The target is an FHA domain-containing protein from unclassified Acidobacteriota.

Target sequence: MVPSGAEDSTVKATSFGRNLRLPAGKRVSLYVASGPEKGRTHVCKQPLVAIGRGNVDLVLEDPQVSQSHCVVEIMGERILLRDLGSTNGTYVNGRPVREVALEHMSEFRVGDHTIVLLVSPSEAPG

Starting nanobody, numbered sequentially along the chain: QVQLQESGGGLVQAGGSLRLSCAASGGTGNIEAMAWFRQAPGKAREFAAGIELDDGETDYEDSVKGRFTISRDNAKNTMYLQMNSLKPEDTAVYYCAAQQVYYSPLTGKKVENYYWGKGTQVTVSS

Predicted complex (target, then binder):
């Protein structure tokens, strides 16, 4: 097969931020389903949402949570949860993860908090 | 802890130019990449341009290629966005974002921190 362009090893990897965008027509939210801050909902206003105890987008008041613990990366319909080198880990299905895809109703644990990813339709004003 | 401050926004006629600045302060060591995102009225925040600080590689969203130029001044920890040939569609709040990555000297683990500025308004009148 003719490999031109396809063999070009100079094709750049995706740079920081390149594919980050919220999904059209949808709202992405992080719901705290259990733990000290149960009931709290964070509506994602940007496509990269850091979670932690420190200066992050979703702040969890939990001594088991690192200052910058994990991040939710939103690339349109593709949503990725990634651990940021946390001390105690980020857990899905009881196992520590470095990186995992999330879907609507996916659950993950950070410290003593269980968080549910919610993807719902955005209501158009009509 | 890094703080980002955008400046340079304002009102400009279509076809005009603006230069945005993003000054990084605080613990700015190990910033590996910076980017501009923008949020047009009624739309989600989206990537516009990015720069890798180690090699200077840049990336642009397709609708701004050839019109926008991202650059940096490492001595001042400042990133710039030169915006030429502005269109009404470029009207948005522009946000600076930064990625800081280092290895913990205590644990050897990779630590990643993400920061956002508060945004600067750009309005392009027809």
């Amino acid at each position: 097969m003719v490999p031109s362009g396809a063999e070009d090893s100079t094709v750049k990897a995706t740079s920081f931020g390149r594919n980050l965008r919220l999904p059209a027509g949808k709202r992405v939210s992080l719901y705290v389903a259990s733990g000290p801050e149960k009931g709290r909902t964070h509506v994602c206003k940007q496509p990269l949402v850091a979670i932690g105890r420190g200066n992050v987008d979703l702040v969890l008041e939990d001594p088991q949570v690192s200052q910058s613990h994990c991040v939710v990366e939103i690339m349109g319909e593709r949503i990725l949860l990634r651990d940021l080198g946390s001390t105690n880990g980020t857990y899905v299905n009881g196992r520590p993860v470095r990186e995992v895809a999330l879907e609507h109703m996916s659950e993950f644990r950070v410290g003593d908090h269980t968080i549910v990813l919610l993807v719902s339709p955005s209501e158009a004003p009509g | 802890q890094v703080q980002l401050q955008e400046s340079g926004g304002g009102l400009v006629q279509a076809g005009g130019s603006l230069r945005l600045s993003c000054a990084a302060s605080g613990g700015t060591g190990n910033i590996e990449a910076m980017a501009w995102f923008r949020q047009a009225p009624g739309k989600a925040r989206e990537f516009a341009a990015g720069i890798e600080l180690d090699d200077g590689e840049t990336d642009y969203e397709d609708s701004v290629k050839g019109r926008f130029t991202i650059s940096r001044d490492n001595a001042k920890n400042t990133m710039y966005l030169q915006m030429n040939s502005l269109k009404p569609e470029d009207t948005a709040v522009y946000y600076c974002a930064a990625q800081q990555v280092y290895y913990s000297p205590l644990t050897g683990k990779k630590v990643e921190n993400y920061y956002w500025g508060k945004g600067t308004q750009v309005t392009v009148s027809s």

All structures and binding effects here are model predictions, and experiments might show something different.

## Mutant 1: V111K

Val111, in the nanobody's CDR3, only grazes the target's Leu84. With lysine in its place, predicted binding is greatly improved, and this mutant becomes the working design.

Lys111 lies against the target's Gly85 and hydrogen bonds to its backbone. The nanobody's Val2 also gains a backbone hydrogen bond to target Asn55, while its Phe37 loses contact with Pro47. Lysine probably helps because its long chain can bring a hydrogen bond donor to exposed backbone that valine cannot reach.

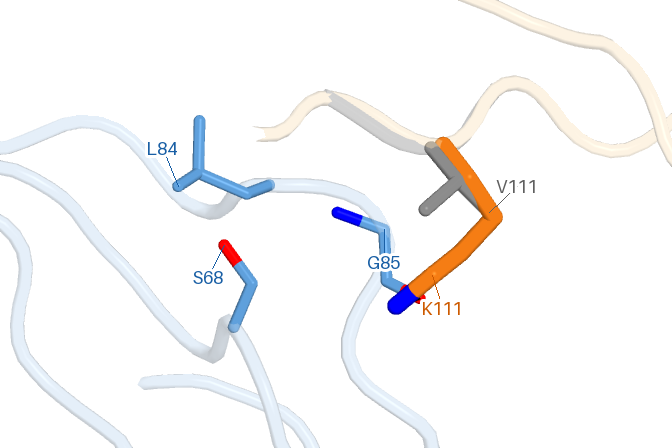
V111K beside target Ser68, Leu84 and Gly85, with the old side chain in gray, the new one in orange and target residues in blue. Only one of the repeated predictions is pictured each time, with dashes for its possible hydrogen bonds; some don't hold up in repeat predictions, and the text doesn't count them.

## Mutant 2: A98L

Ala98 in CDR3 makes only marginal contact with the target's Phe16. The leucine mutant scores far below the working design.

Leu98 engages Phe16 no better, so the added hydrophobic bulk buys nothing. Contacts shift elsewhere, including loss of the hydrogen bond from the nanobody's Asp59 to target Ser15. Leucine may disturb the base of CDR3, though the contacts give no clear cause.

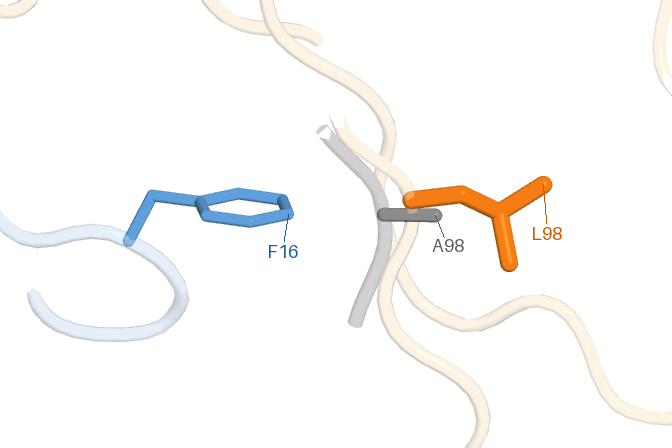
A98L next to the target's Phe16.

## Mutant 3: E112D

Glu112 in CDR3 forms a salt bridge with the target's Arg82 and rests against Leu84, while its backbone hydrogen bonds to Ser68 and to the Leu84 backbone. Shortening it to aspartate is predicted to impair binding severely.

No reliable bound arrangement emerges, so there are no new contacts to read. Since the charge is preserved, reach is the likely issue: aspartate may be too short to meet Arg82 while the backbone keeps its own hydrogen bonds.

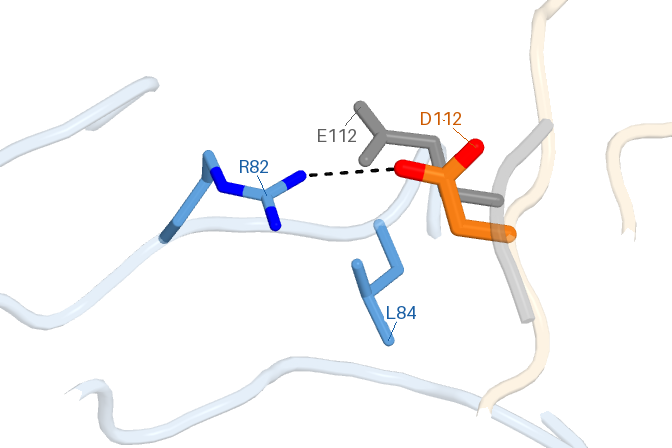
E112D with target Arg82 and Leu84.

## Mutant 4: T58S

Thr58 in CDR2 has no consistent contact with the target. Predicted binding is essentially unchanged with serine, and the working design keeps threonine.

Ser58 does not engage the target either. Removing a methyl group that plays no part in the interface apparently costs little.

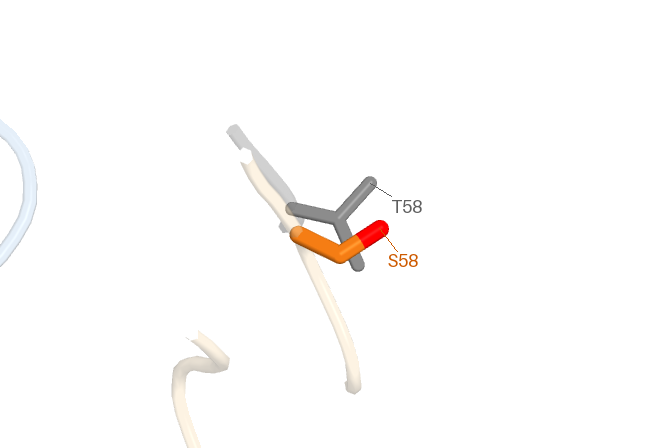
T58S, with no target residue near enough to be drawn.

## Mutant 5: A33F

Ala33 in CDR1 sits against the ring of the target's Phe16. Putting phenylalanine here sharply reduces predicted binding.

Phe33 still touches Phe16 but finds no additional partner, and the nanobody's Asp59 loses its hydrogen bond to Ser15. Aromatic rings often pair well, but alanine already reaches this one, so a larger group probably crowds the target loop.

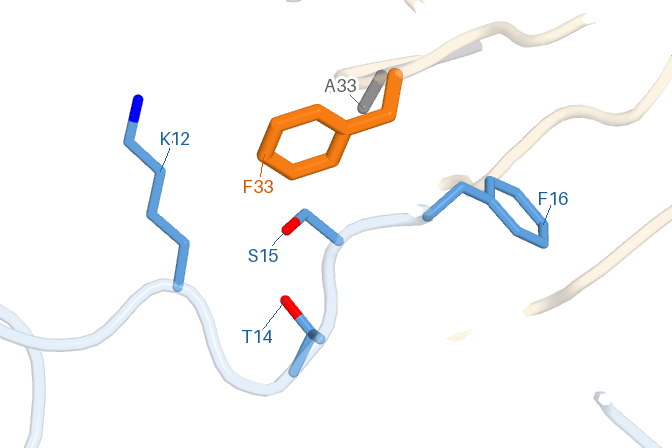
A33F alongside target Lys12, Thr14, Ser15 and Phe16.

## Mutant 6: E52D

Glu52 in CDR2 hydrogen bonds to the backbone of the target's Phe16. The aspartate mutant scores about level with the working design, which stays as it is.

Asp52 loses that bond and makes no lasting contact in its place. The bond therefore seems to be worth little, perhaps because water can satisfy the same groups. The shortening that is so costly at position 112 is tolerated here.

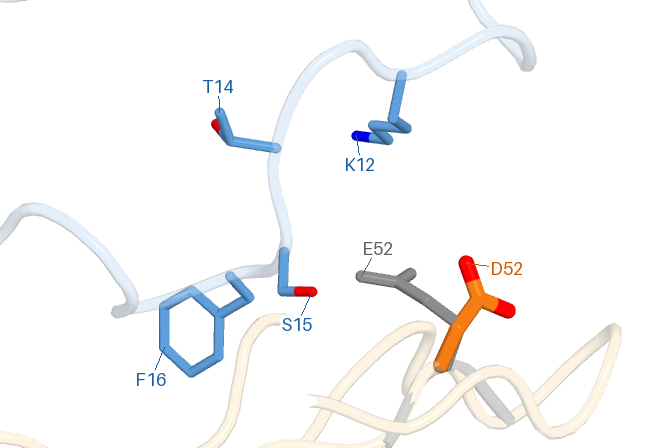
E52D near target Lys12, Thr14, Ser15 and Phe16.

## Mutant 7: Y114K

Tyr114 in CDR3 nestles among the target's Phe16, Leu48, Val71 and Leu84 and hydrogen bonds to Arg82. With lysine here, predicted binding is drastically reduced.

The mutant cannot be placed on the target with confidence. Lysine lacks the flat ring that fills this hydrophobic patch, and it would bring a positive charge close to Arg82. Either could contribute.

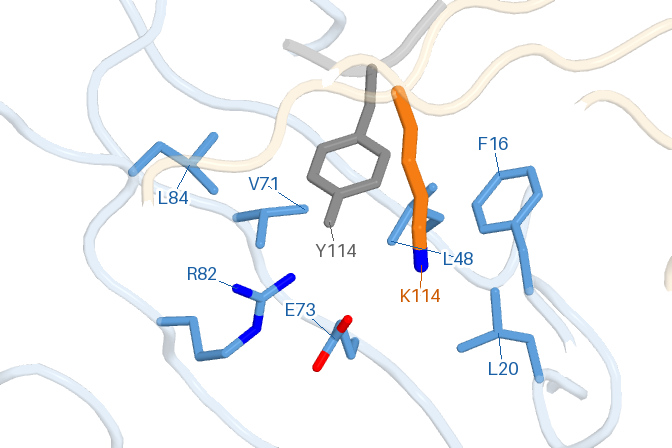
Y114K laid onto the earlier design's pose, among target Phe16, Leu48, Val71, Arg82 and Leu84.

## Mutant 8: A33R

This mutation returns to Ala33, the small CDR1 residue touching target Phe16. Arginine is predicted to impair binding heavily.

Arg33 contacts Ser15 and Phe16 and hydrogen bonds to the Ser15 backbone, but the nanobody's Asp59 again loses its bond to Ser15. As with phenylalanine, the likely trouble is size, and the new hydrogen bond does not make up for it.

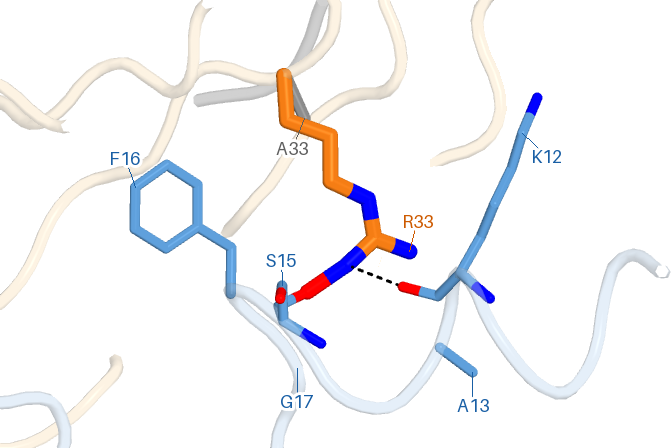
A33R with target Lys12, Ala13, Ser15, Phe16 and Gly17.

## Mutant 9: Q99V

Gln99 in CDR3 leans on the target's Phe16. The valine mutant scores below the working design, by a clear but more moderate margin.

Val99 keeps the Phe16 contact, while the nanobody's N-terminus leaves target Asn55 and its Arg45 forms a backbone hydrogen bond with target Lys45. Hydrophobicity alone is evidently not enough here. A short, branched side chain may cover the ring less well than glutamine and offers nothing polar to the surrounding loop.

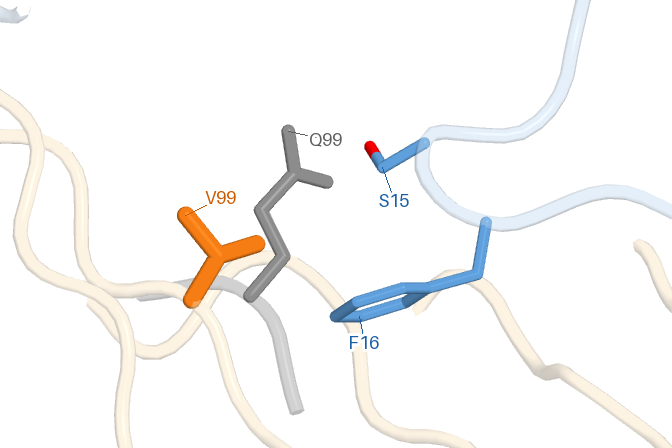
Q99V beside target Ser15 and Phe16.

## Mutant 10: Y115N

Tyr115 in CDR3 just brushes the target's Asn55. Predicted binding is much reduced when it becomes asparagine.

Asn115 has the same faint contact, so its direct interactions do not explain the drop. The tyrosine may support the shape of CDR3, helping to position its neighbor Tyr114.

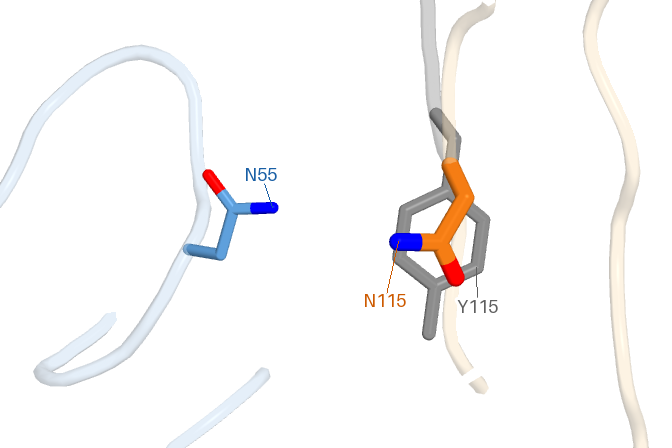
Y115N and the target's Asn55.

## Mutant 11: Y114R

Arginine now replaces Tyr114, whose ring contacts target Phe16, Leu48, Val71 and Leu84 and which hydrogen bonds to Arg82. The result scores far below the working design.

As with lysine, the prediction settles on no dependable complex. Arginine has a flat end that can stack on rings, but its charge probably suits neither the hydrophobic patch nor the target's Arg82.

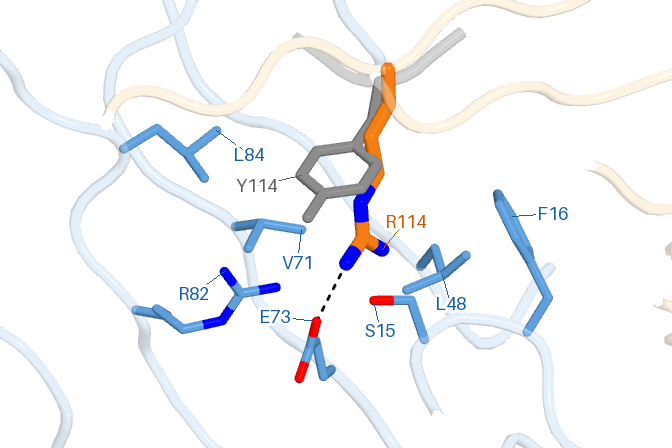
Y114R amid target Phe16, Leu48, Val71, Glu73, Arg82 and Leu84.

## Mutant 12: D59T

Asp59 in CDR2 forms a salt bridge with the target's Arg18, and it touches and hydrogen bonds to Ser15. Threonine here is predicted to impair binding substantially.

Thr59 makes only a glancing contact with Arg18. The nanobody's Glu52 picks up a hydrogen bond to Ser15, but the salt bridge from position 59 is gone. This suggests that the negative charge matters and that a neutral hydroxyl cannot replace it.

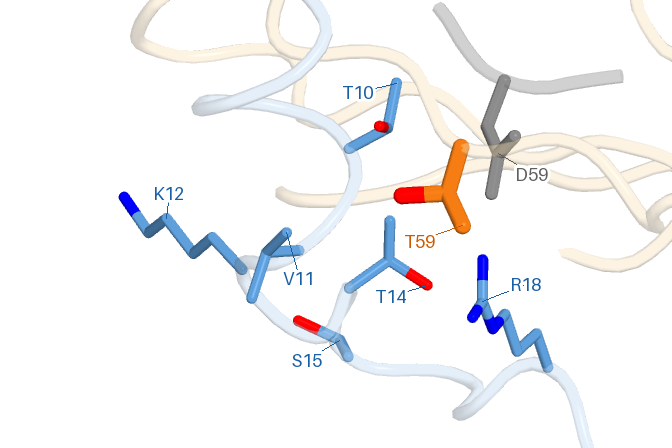
D59T near target Thr14, Ser15 and Arg18.

## Mutant 13: A33E

Ala33, the CDR1 contact with target Phe16, is changed to glutamate. Predicted binding is strongly reduced.

Glu33 looks well connected: it touches Thr14, Ser15 and Phe16, and hydrogen bonds to Ser15 and to the backbone of both Ser15 and Phe16. Partly burying a charge may offset those bonds. More broadly, aromatic, positive and negative replacements all do poorly here, which points to their shared bulk.

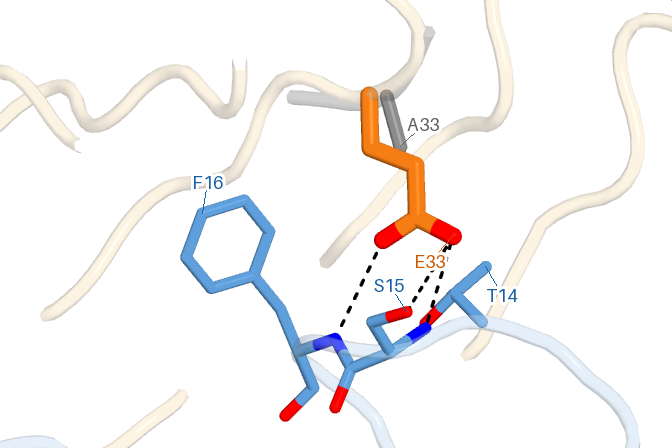
A33E against target Thr14, Ser15 and Phe16.

## Mutant 14: Y114W

Tryptophan keeps an aromatic side chain at position 114, where tyrosine fills the target's patch of Phe16, Leu48, Val71 and Leu84 and bonds to Arg82. This mutant scores far below the working design.

Its placement on the target is too uncertain to interpret. The double ring may be too wide, and it lacks tyrosine's hydroxyl. Together with the lysine and arginine mutants, this suggests a site that needs both tyrosine's shape and its ability to accept a hydrogen bond from Arg82.

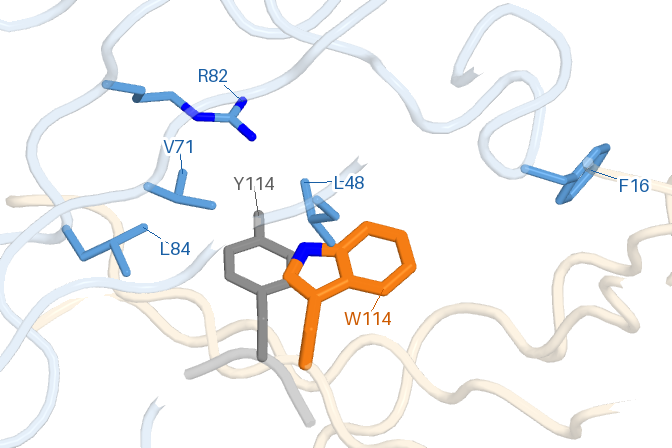
Y114W surrounded by target Phe16, Leu48, Val71, Arg82 and Leu84.

## Mutant 15: A35V

Ala35 in CDR1 is another small residue lying against target Phe16. Even the modest step up to valine reduces predicted binding by a wide margin.

Val35 still touches Phe16, but the nanobody's Tyr114 loses contact with Val71, its Trp116 with Leu48, and its Asp59 no longer hydrogen bonds to Ser15. The extra methyl groups plausibly wedge Phe16 outward and loosen the fit around it.

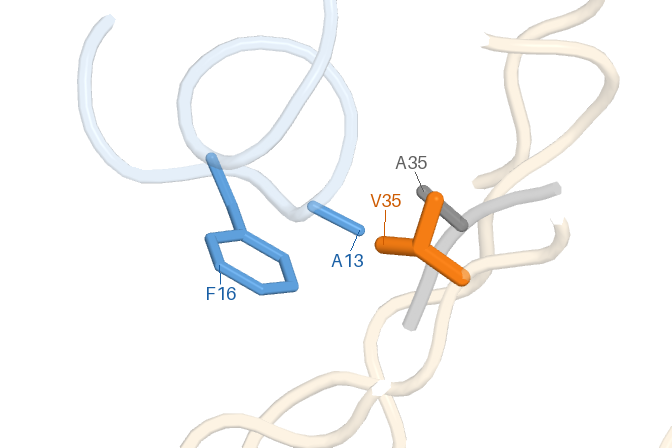
A35V with target Ala13 and Phe16.

## Mutant 16: E57Y

Glu57 in CDR2 rests against the target's Lys12. A tyrosine at this position is predicted to impair binding greatly.

Tyr57 contacts Thr14 instead of Lys12. Losing a negative charge near the lysine may matter, although no salt bridge is modelled there. The ring could also crowd this stretch of the target, and one mutant cannot separate these explanations.

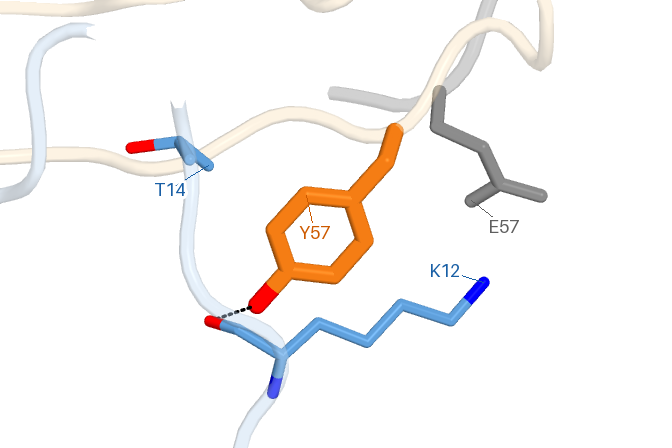
E57Y near target Lys12 and Thr14.

## Mutant 17: K111S

Lys111, introduced in the first mutant, lies against target Gly85 and hydrogen bonds to its backbone. Swapping it for serine leaves the mutant scoring far below the working design.

Ser111 only skims Leu84, much as the original valine does. Serine can donate a hydrogen bond but is apparently too short to reach Gly85. Lysine's length, perhaps along with its charge, seems to be what counts.

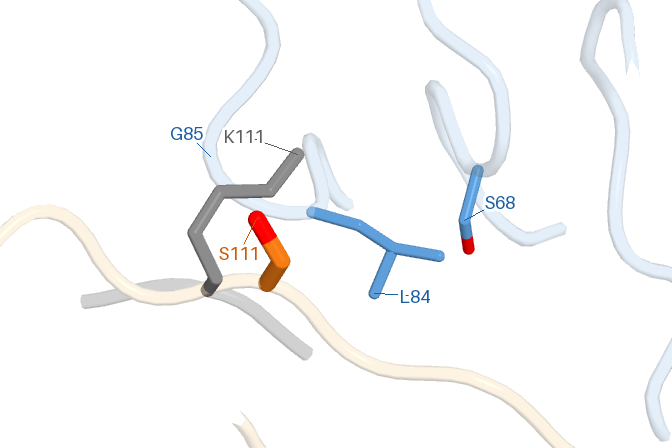
K111S beside target Ser68, Leu84 and Gly85.

## Mutant 18: Q99H

Gln99, the CDR3 residue resting on target Phe16, is changed to histidine. Predicted binding is clearly improved, and the mutation joins V111K in the working design.

His99 keeps the Phe16 contact and also touches and hydrogen bonds to Ser15. Its flat, polar ring probably suits both neighbors, which valine cannot do.

Elsewhere, the nanobody's N-terminus leaves Asn55, its Phe37 moves from Gly17 to Phe16 and Pro47, and its Arg45 forms a backbone hydrogen bond with target Lys45. The same shifts occur with Q99V, so they are unlikely to explain either result.

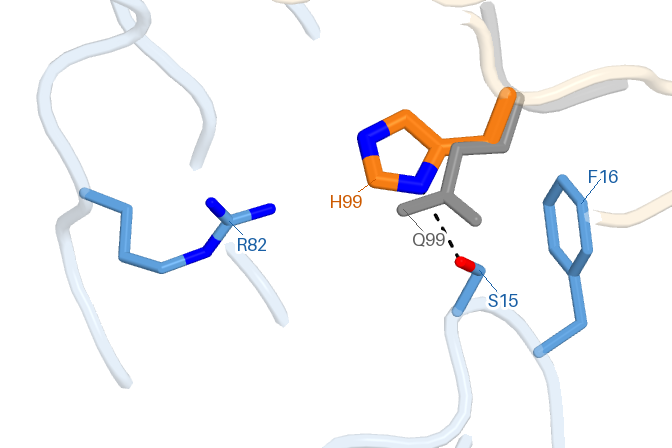
Q99H with target Ser15, Phe16 and Arg82.

## What the predictions favor

The best design overall is V111K+Q99H, which scores far above the starting nanobody and has a confidently predicted interface.

Final sequence: QVQLQESGGGLVQAGGSLRLSCAASGGTGNIEAMAWFRQAPGKAREFAAGIELDDGETDYEDSVKGRFTISRDNAKNTMYLQMNSLKPEDTAVYYCAAHQVYYSPLTGKKKENYYWGKGTQVTVSS

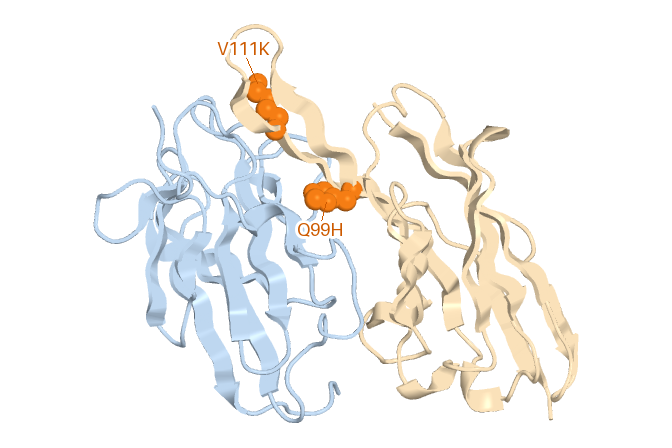
The whole final complex, with the target in pale blue, the nanobody in pale orange and the side chains that differ from the start as orange spheres.

The interface centers on the target's Phe16, enclosed by the nanobody's Ala33, Ala35, Phe37, Phe47, Ala97, His99 and Tyr114. The predictions favor keeping alanine at 33 and 35 to leave room for that ring, and a polar ring at 99 that also reaches Ser15.

In CDR3, they favor tyrosine at 114 for the hydrophobic patch and Arg82, and the full length of glutamate at 112 for the salt bridge to that same arginine. Position 111 does best with lysine, which reaches Gly85, although in the final model it keeps the contact without the hydrogen bond and the nanobody's Lys109 bonds to the Ser86 backbone. In CDR2, aspartate at 59 is preferred opposite Arg18, while 52 and 58 tolerate the conservative changes tried.

The changes to avoid are added bulk at 33 and 35, a shorter acid at 112, short side chains at 99 or 111, a positive charge or larger ring at 114, and loss of the charge at 59. Ala98, Tyr115 and Glu57 are also best kept, despite their light contact with the target. Extra contacts do not guarantee better predicted binding, especially when they come from crowding the space around Phe16.